# An antibody Fv against antitoxin HigA-2: a mutation-by-mutation walk

The target is antitoxin HigA-2 from Pseudomonadota, possibly one domain of it.

Target sequence: MSDILKAVHKTAKGLQKSGAINKTTMRKFDALCLTTIHEFTPEQVRTLRQKNNLSQPVFARYFNVSDKLVKKWEQGESKPRGAALKMLSLAEKKGLEVIA

Starting antibody, heavy chain (HC) then light chain (LC), each numbered sequentially from its first residue: VH: EVQLQESGPSLVKPSQTLSLTCSVTGDSISSIFWSWIRKFPGNKLEYMGYILRSRFTDYHPSLKSRISITRDTSKNQYYLQLNSVTTEDTATYYCASGGGSVWGAGTTVTVSS VL: DIVLTQSPATLSVTPGDSVSLSCRASQSISSNLHWYQQKSHESPRLLIKYASTSVSGIPSRFSGSGSGTDFTLSINSVETEDFGMYFCQQSSTDLGTFGGGTKLEIK

Here is the predicted structure of the unmutated complex.
Amino acid sequence: MSDILKAVHKTAKGLQKSGAINKTTMRKFDALCLTTIHEFTPEQVRTLRQKNNLSQPVFARYFNVSDKLVKKWEQGESKPRGAALKMLSLAEKKGLEVIA
Amino acid sequence: EVQLQESGPSLVKPSQTLSLTCSVTGDSISSIFWSWIRKFPGNKLEYMGYILRSRFTDYHPSLKSRISITRDTSKNQYYLQLNSVTTEDTATYYCASGGGSVWGAGTTVTVSS
Amino acid sequence: DIVLTQSPATLSVTPGDSVSLSCRASQSISSNLHWYQQKSHESPRLLIKYASTSVSGIPSRFSGSGSGTDFTLSINSVETEDFGMYFCQQSSTDLGTFGGGTKLEIK
């Protein structure tokens, strides 16, 4: 658990430095660590988005990623990793209010 | 169940600012974004823009220079301001939640001198 | 820009007929297509979301199908309250564009 949390935190910090996520979002991830992280399949990403009645662009805005990346996730051309995976796990379990 | 109701003037003169209010009522605020959509004479629908819980907004490119969408959480309201209107802005204006899961009743606004 | 083309523009039917309304996207939108109904003097109502997902409170005679670029709204046994406008809307890119609509009218 702690080694996994260290890896997630390191990845999230890199995303924060690149501007992919903001400090407020990072602190929500740092409150951590009661949320179980699991891989998201393309179908699981799409289900989370559709359950919340979101367009792909609005979904991308909530997770502070590009529209293109959301499309790649849902097409299976890439997988959510690092901070994005933690944010998706949080949103799935605790609702999108946590990300906002 | 969520209910939306538009309010504002039904007649606005060219070059003036159109200001509309959407009042949100009901026990469920499951929507995480709020929109303004208008329907022109001839049944053409246009998505004008939206506002998120964070107050991030995005607007139709043709409106970007003269549109503003804002919200007041304490009043459970959000607003449309459209500057410098012309007769081409005559339409029925709808507020909507979740991109169209729930629509307001609509308010018809005529722009004429 | 994604253009949604609805056909036919007008469809005249007798109550009891079954009908299909078409929406074609200028590029793939996967299943990000939604159908709305607007009756005279009413606001739009969501009928089908994400191409084929039913919406609570909508009669089962409404169903949707398709993915990619070609989408269909089916109404099995049209009732008198079904006459009005039908719009498709995409949620794959930008704010989301609407189709031009199909008017369903009594024959």
């Amino acid at each position: 658990m702690s080694d996994i949390l260290k890896a997630v935190h390191k990845t999230a910090k890199g995303l924060q430095k690149s501007g992919a996520i903001n400090k407020t979002t990072m602190r929500k991830f740092d409150a951590l660590c009661l949320t179980t992280i699991h891989e998201f399949t393309p179908e699981q990403v799409r289900t989370l988005r559709q359950k919340n009645n979101l367009s792909q662009p609005v979904f991308a805005r909530y997770f502070n990623v590009s529209d293109k990346l959301v499309k790649k996730w849902e097409q299976g051309e890439s997988k959510p990793r690092g901070a994005a995976l933690k944010m998706l796990s949080l949103a799935e379990k605790k609702g999108l209010e946590v990300i906002a | 169940e969520v209910q939306l109701q538009e309010s504002g003037p039904s007649l606005v003169k060219p070059s003036q600012t159109l200001s509309l209010t959407c009042s949100v009522t009901g026990d469920s605020i499951s929507s995480i974004f709020w929109s303004w959509i208008r329907k022109f004479p001839g049944n053409k629908l246009e998505y004008m823009g939206y506002i998120l819980r964070s107050r991030f907004t995005d607007y139709h490119p043709s409106l970007k220079s003269r549109i503003s969408i804002t919200r007041d959480t304490s009043k459970n309201q959000y607003y449309l301001q459209l500057n410098s209107v012309t007769t081409e802005d005559t339409a029925t204006y709808y507020c909507a939640s979740g991109g169209g899961s729930v629509w307001g009743a609509g308010t018809t606004v005529t722009v004429s001198s | 820009d994604i253009v949604l083309t609805q056909s036919p523009a007008t469809l005249s039917v007798t109550p009891g007929d079954s009908v299909s309304l078409s929406c074609r996207a200028s590029q793939s939108i996967s299943s990000n297509l939604h159908w709305y109904q607007q009756k005279s003097h009413e606001s739009p109502r969501l009928l089908i979301k994400y191409a084929s997902t039913s919406v609570s409170g909508i009669p089962s005679r409404f169903s949707g199908s398709g993915s990619g670029t070609d989408f269909t709204l089916s109404i099995n046994s049209v009732e008198t309250e079904d006459f009005g406008m039908y719009f498709c809307q995409q949620s794959s890119t930008d704010l989301g564009t609407f189709g031009g609509g199909t008017k369903l009218e009594i024959k």

Everything here, structures and verdicts alike, was computed and not measured: each call on binding comes from a predicted interface score.

## Trial 1: HC I32Y and HC Y50F

We began with two mutations in the heavy chain, I32Y in CDR-H1 and Y50F in CDR-H2. The pair was a far poorer predicted binder than the parent sequence, so neither was kept. In the parent, HC Ile32 lay against the target's Leu54, Tyr62 and Leu96, and its backbone hydrogen-bonded to Tyr62. HC Tyr50 rested on the target's Val58. The model could not place either new side chain reliably. Tyrosine is bulkier and more polar than isoleucine, which may have suited that greasy patch badly, but the trial can't separate the two changes.

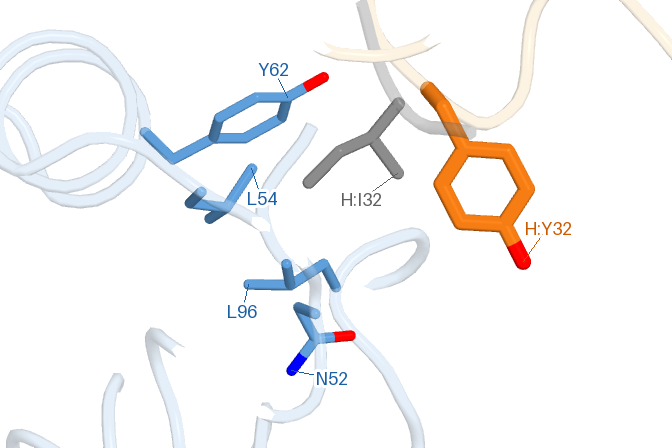
HC I32Y laid onto the earlier design's pose, with the old side chain in gray, the new one in orange, and the target's Asn52, Leu54, Tyr62 and Leu96 in blue. These views use one predicted model apiece and draw its polar contacts as dashes; a bond that most other predictions lack is treated as absent in the text.

## Trial 2: HC D58A

Next came a single mutation at the far end of CDR-H2, D58A. It scored above the parent sequence, by a plain margin, and was carried forward. Neither Asp58 nor Ala58 held a steady contact with the target, so the contacts at this position don't explain the gain. What changed lay elsewhere: HC Tyr50 now hydrogen-bonded to the target's Arg61, LC Asn32 to Gln56, and LC Asp94 settled on Pro57, while LC Ser92 let go of Gln56. Removing a negative charge may have helped indirectly, but that is only a guess.

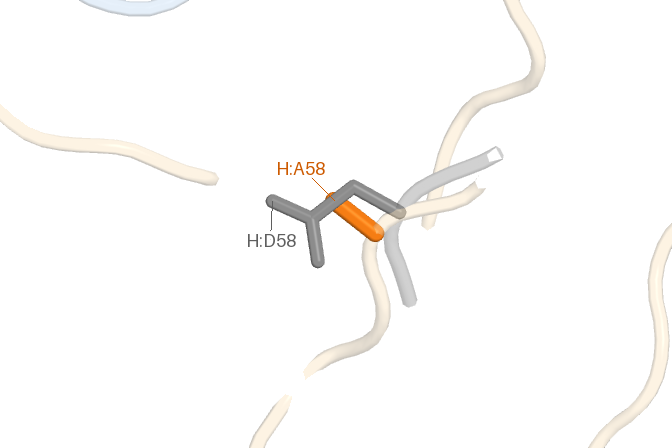
HC D58A, old side chain gray and new one orange, with no target residue close enough to be drawn.

## Trial 3: LC N32G

We then turned to CDR-L1 with N32G on its own. This was computed to be strongly unfavorable, and the parent sequence stood. LC Asn32 had hydrogen-bonded to the target's Arg49 and Gln56 and lain against Gln56. Glycine has no side chain to do any of that, which probably accounts for much of the loss, although the variant's own contacts could not be read with confidence.

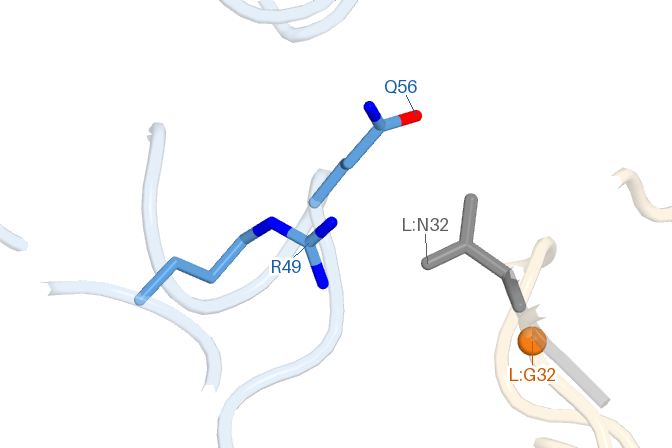
LC N32G beside the target's Arg49 and Gln56.

## Trial 4: HC S101I and LC Y50L

Here HC S101I, in CDR-H3, was paired with LC Y50L, in CDR-L2. Together they scored far below the parent sequence and were dropped. HC Ser101 had only grazed the target's Asn53, and Ile101 pressed against it more fully. LC Tyr50 had lain on Gln50 and hydrogen-bonded to the backbone of Leu54. Leu50 kept the first contact but lost the second, as expected of a side chain with no polar group. That loss may have mattered, but so may the greasy isoleucine set against a polar asparagine.

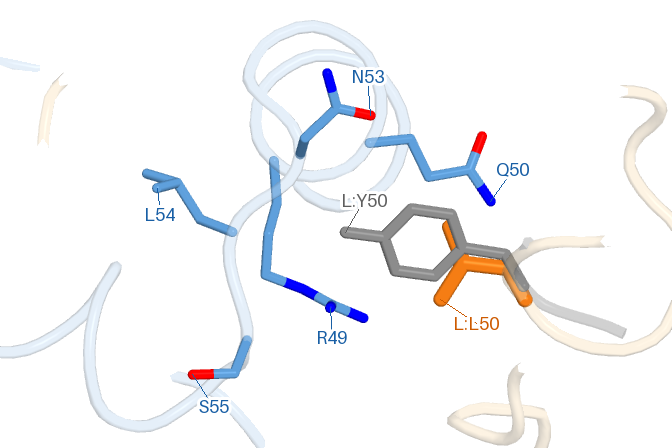
LC Y50L beside the target's Arg49, Gln50, Asn53, Leu54 and Ser55.

## Trial 5: LC K49H and LC D94W

Both mutations this time were in the light chain: K49H, in the framework, and D94W, in CDR-L3. The double variant was a far poorer predicted binder, and the parent sequence was retained. LC Lys49 had hydrogen-bonded to the target's Asn53, while LC Asp94 touched Pro57 and formed a salt bridge with Arg61. Tryptophan carries no charge, so it could not have kept that salt bridge. The new side chains had no dependable placement, and the share of blame between them stayed unknown.

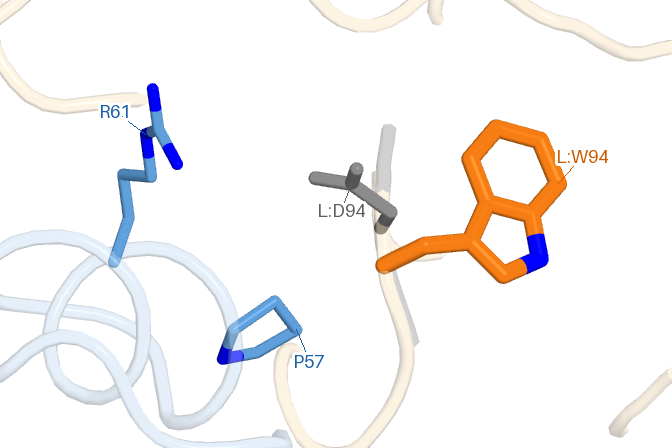
LC D94W beside the target's Pro57 and Arg61.

## Trial 6: LC D94N

The same CDR-L3 position came up again, now alone, as D94N. It too scored far below the parent sequence, and Asp94 stayed. Asparagine is close to aspartate in size but neutral, and the salt bridge with the target's Arg61 was gone. Only a slight touch on Pro57 remained. HC Tyr50 also lost its hydrogen bond to Arg61, while LC Ser92 regained one to Gln56. With a single mutation to consider, the missing negative charge is the likeliest reason.

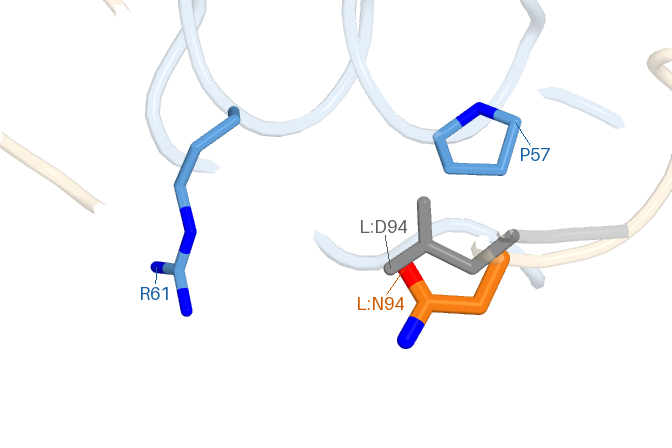
LC D94N beside the target's Pro57 and Arg61.

## Trial 7: HC I32V and HC R53S

Back in the heavy chain, I32V in CDR-H1 was combined with R53S in CDR-H2. The result was level with the parent sequence, so nothing was carried forward. HC Val32 kept the backbone hydrogen bond to the target's Tyr62 and still touched that residue, but the smaller side chain no longer reached Leu54 or Leu96. HC Arg53 had made only light contact with Tyr62 and Glu97, whereas Ser53 hydrogen-bonded to Tyr62. Perhaps the gain offset the loss.

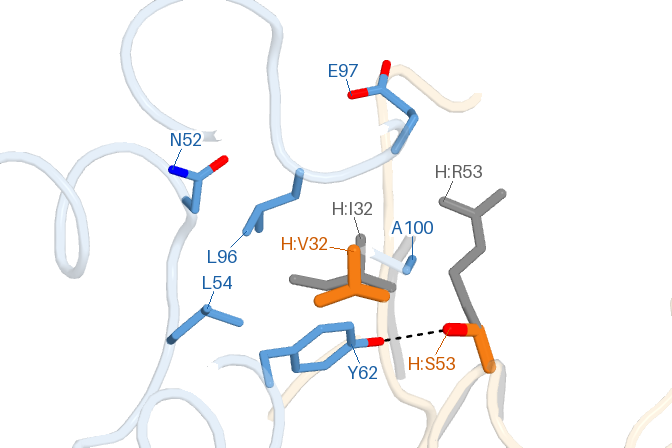
HC I32V and HC R53S beside the target's Asn52, Leu54, Tyr62, Leu96, Glu97 and Ala100.

## Trial 8: HC R53G

R53G then tested that CDR-H2 position by itself. It was a poorer predicted binder, and the parent sequence kept its arginine. HC Gly53 made no steady contact with the target. The effect spread to HC Ile32, which lost its hold on Leu54 and Tyr62 along with its backbone hydrogen bond to Tyr62. Glycine offers no side chain and loosens the backbone, so the loop may have been held less well.

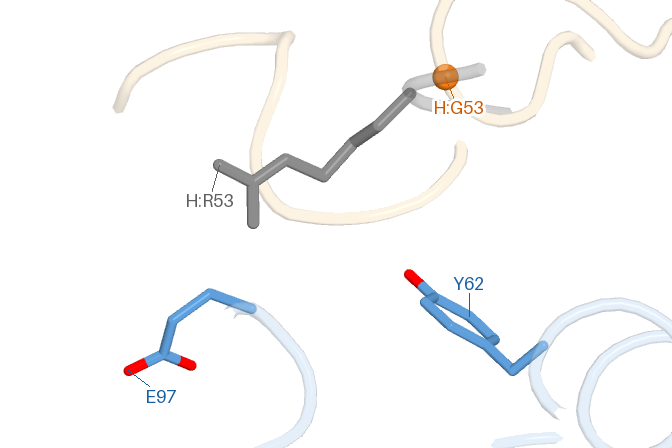
HC R53G beside the target's Tyr62 and Glu97.

## Trial 9: HC Y50V and HC F56V

Two CDR-H2 aromatics were replaced together, through Y50V and F56V. The pair was computed to be strongly unfavorable and went no further. HC Tyr50 had rested on the target's Val58 and hydrogen-bonded to Arg61, and HC Phe56 had covered Arg61. Valine has neither an aromatic ring nor a hydroxyl, so poorer cover of Arg61 is a reasonable inference. The variant's contacts could not be trusted, and neither mutation can be singled out.

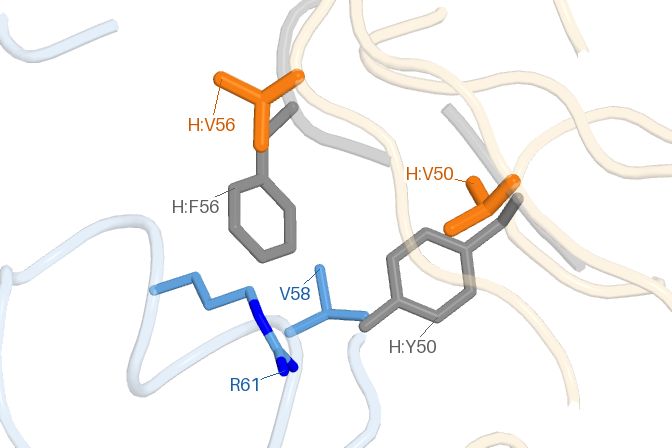
HC Y50V and HC F56V laid onto the earlier design's pose, beside the target's Val58 and Arg61.

## Trial 10: HC R53Q and LC N32T

This trial joined HC R53Q, in CDR-H2, to LC N32T, in CDR-L1. The combination scored far below the parent sequence, which was left unchanged. HC Arg53 had touched the target's Tyr62 and Glu97 only lightly, whereas LC Asn32 had hydrogen bonds to Arg49 and Gln56. Threonine is shorter than asparagine and lacks its amide, so those bonds may have been hard to keep. No trustworthy contacts emerged for either new residue to confirm it.

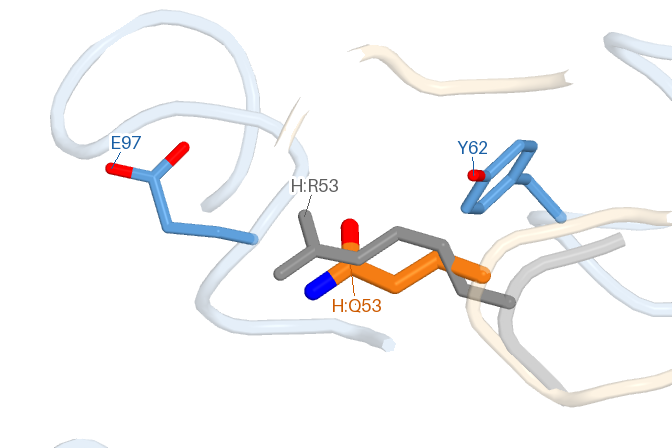
HC R53Q beside the target's Tyr62 and Glu97.

## Trial 11: HC F56E and LC N32Q

HC F56E, in CDR-H2, and LC N32Q, in CDR-L1, came next. The double variant was a poorer predicted binder, though not drastically so, and was set aside. HC Glu56 exchanged the phenylalanine's cover of the target's Arg61 for a salt bridge to it, a sensible pairing of opposite charges. LC Gln32 kept the hydrogen bond to Arg49 but lost its contacts with Gln56. The new salt bridge evidently did not make up for what the pair cost.

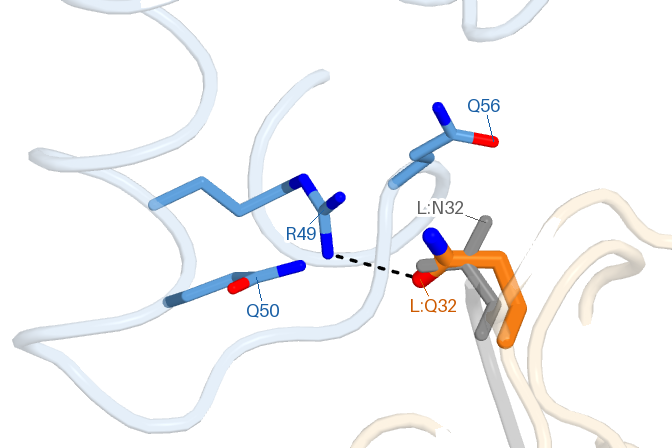
LC N32Q beside the target's Arg49, Gln50 and Gln56.

## Trial 12: HC I29L and LC D94E

HC I29L, in CDR-H1, was tried with LC D94E, in CDR-L3. Together they scored far below the parent sequence, so both were discarded. HC Ile29 had no steady contact with the target, while LC Asp94 held its salt bridge to Arg61 and its place on Pro57. Glutamate keeps the charge but is longer, so length may matter here as well as charge. The new positions were too uncertain to say, and I29L could have contributed.

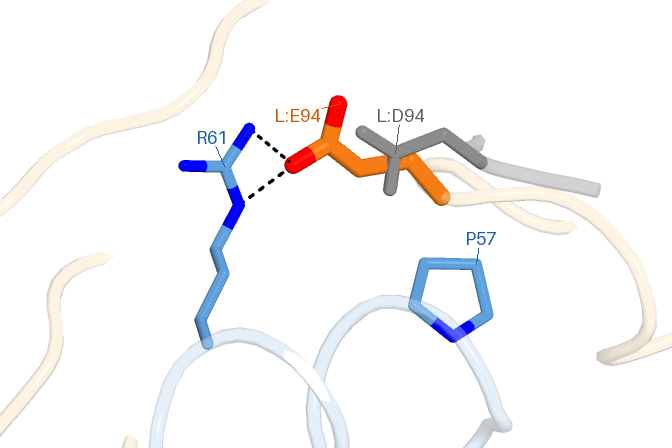
LC D94E beside the target's Pro57 and Arg61.

## Trial 13: HC S54N and LC S92Y

Then HC S54N, in CDR-H2, was paired with LC S92Y, in CDR-L3. This was a better predicted binder, plainly so, and both mutations joined the parent sequence. LC Tyr92 kept the backbone hydrogen bond to the target's Lys71 and added side-chain contact with that residue, as a larger aromatic group can. HC Asn54, like Ser54, had no steady contact. LC Asn32 lost its hydrogen bond to Gln56, and LC Ser91 its closer contact with Ser55. Tyr92 is the more visible candidate for the gain, but no variant isolated it.

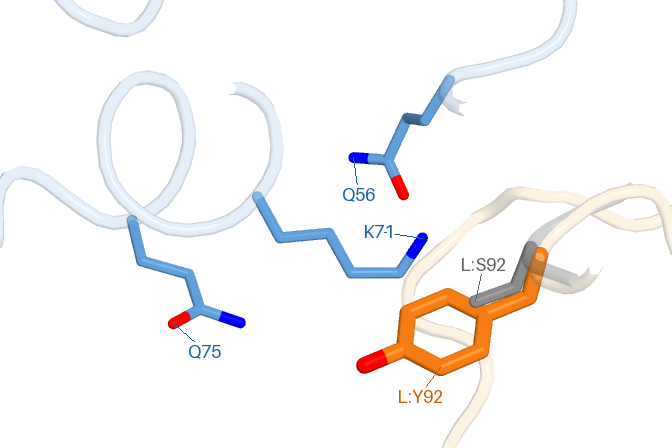
LC S92Y beside the target's Gln56, Lys71 and Gln75.

## Trial 14: HC F33Q and LC S91D

HC F33Q, in CDR-H1, was combined with LC S91D, in CDR-L3. The pair scored plainly above the parent sequence and was carried forward. HC Gln33 stayed on the target's Val58 but gave up Leu54, and LC Asp91 made firmer contact with Ser55. Around them, HC Leu52 reached Val58, HC Arg53 reached Glu97, and HC Asn54 hydrogen-bonded to the backbone of Tyr62. In exchange, HC Ile32 and HC Arg53 lost backbone hydrogen bonds to Tyr62, and LC Asn32 lost its bond to Arg49. The new CDR-H2 contacts may have outweighed those losses, but the credit can't be divided.

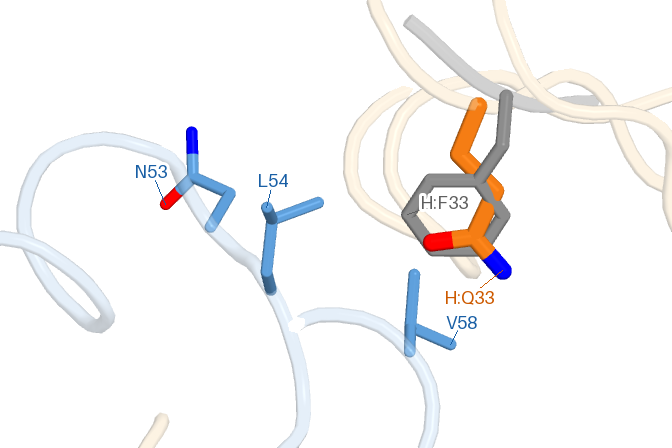
HC F33Q beside the target's Asn53, Leu54 and Val58.

## Trial 15: HC S101T

The last mutation was HC S101T, in CDR-H3. It made no real difference, and the parent sequence kept its serine. Thr101 grazed the target's Asn53 just as Ser101 had. One extra methyl group at the edge of the contact seems to have changed little.

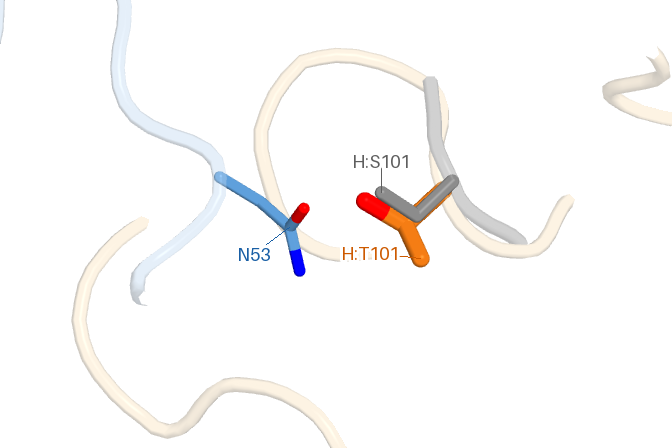
HC S101T beside the target's Asn53.

## The final design

The best design was therefore the parent sequence left by trial 14, carrying HC F33Q, S54N and D58A with LC S91D and S92Y. It was a far better predicted binder than the starting antibody.

Final antibody, HC then LC: VH: EVQLQESGPSLVKPSQTLSLTCSVTGDSISSIQWSWIRKFPGNKLEYMGYILRNRFTAYHPSLKSRISITRDTSKNQYYLQLNSVTTEDTATYYCASGGGSVWGAGTTVTVSS VL: DIVLTQSPATLSVTPGDSVSLSCRASQSISSNLHWYQQKSHESPRLLIKYASTSVSGIPSRFSGSGSGTDFTLSINSVETEDFGMYFCQQDYTDLGTFGGGTKLEIK

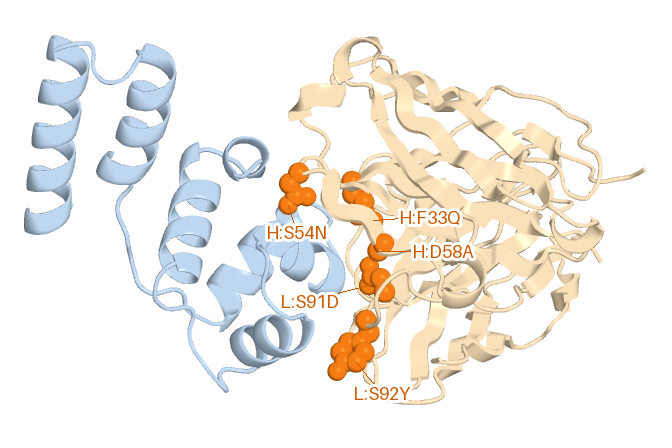
The whole final complex, target pale blue and binder pale orange, with the side chains that differ from the start shown as orange spheres.

## What this target wants from a binder

The clearest preference in the predictions was for an acid facing the target's Arg61. LC Asp94 filled that role; losing its charge alone was costly, and the glutamate and tryptophan variants, each tested with a partner, fared no better. On the same arginine, the predictions favor keeping the aromatics HC Tyr50 and HC Phe56, though neither was tested alone.

Around the target's Leu54, Tyr62 and Leu96, a medium-sized greasy side chain at HC 32 is favored: isoleucine served, valine was tolerated alongside R53S, and tyrosine failed in company with Y50F. At HC 53, a side chain that can reach Tyr62 is preferable to glycine. Arginine did this in the final design, and serine was tolerated in its pairing.

In the light chain, the predictions favor an aromatic at position 92 against Lys71, with Tyr50 on Gln50 and Lys49 bonded to Asn53 left in place. LC Asn32 is best left alone too: its replacements all did worse in an earlier parent, although it held no listed contact in the final one. Finally, HC D58A showed that a residue without direct contact can still matter, so an unhelpful charge near the interface is worth testing.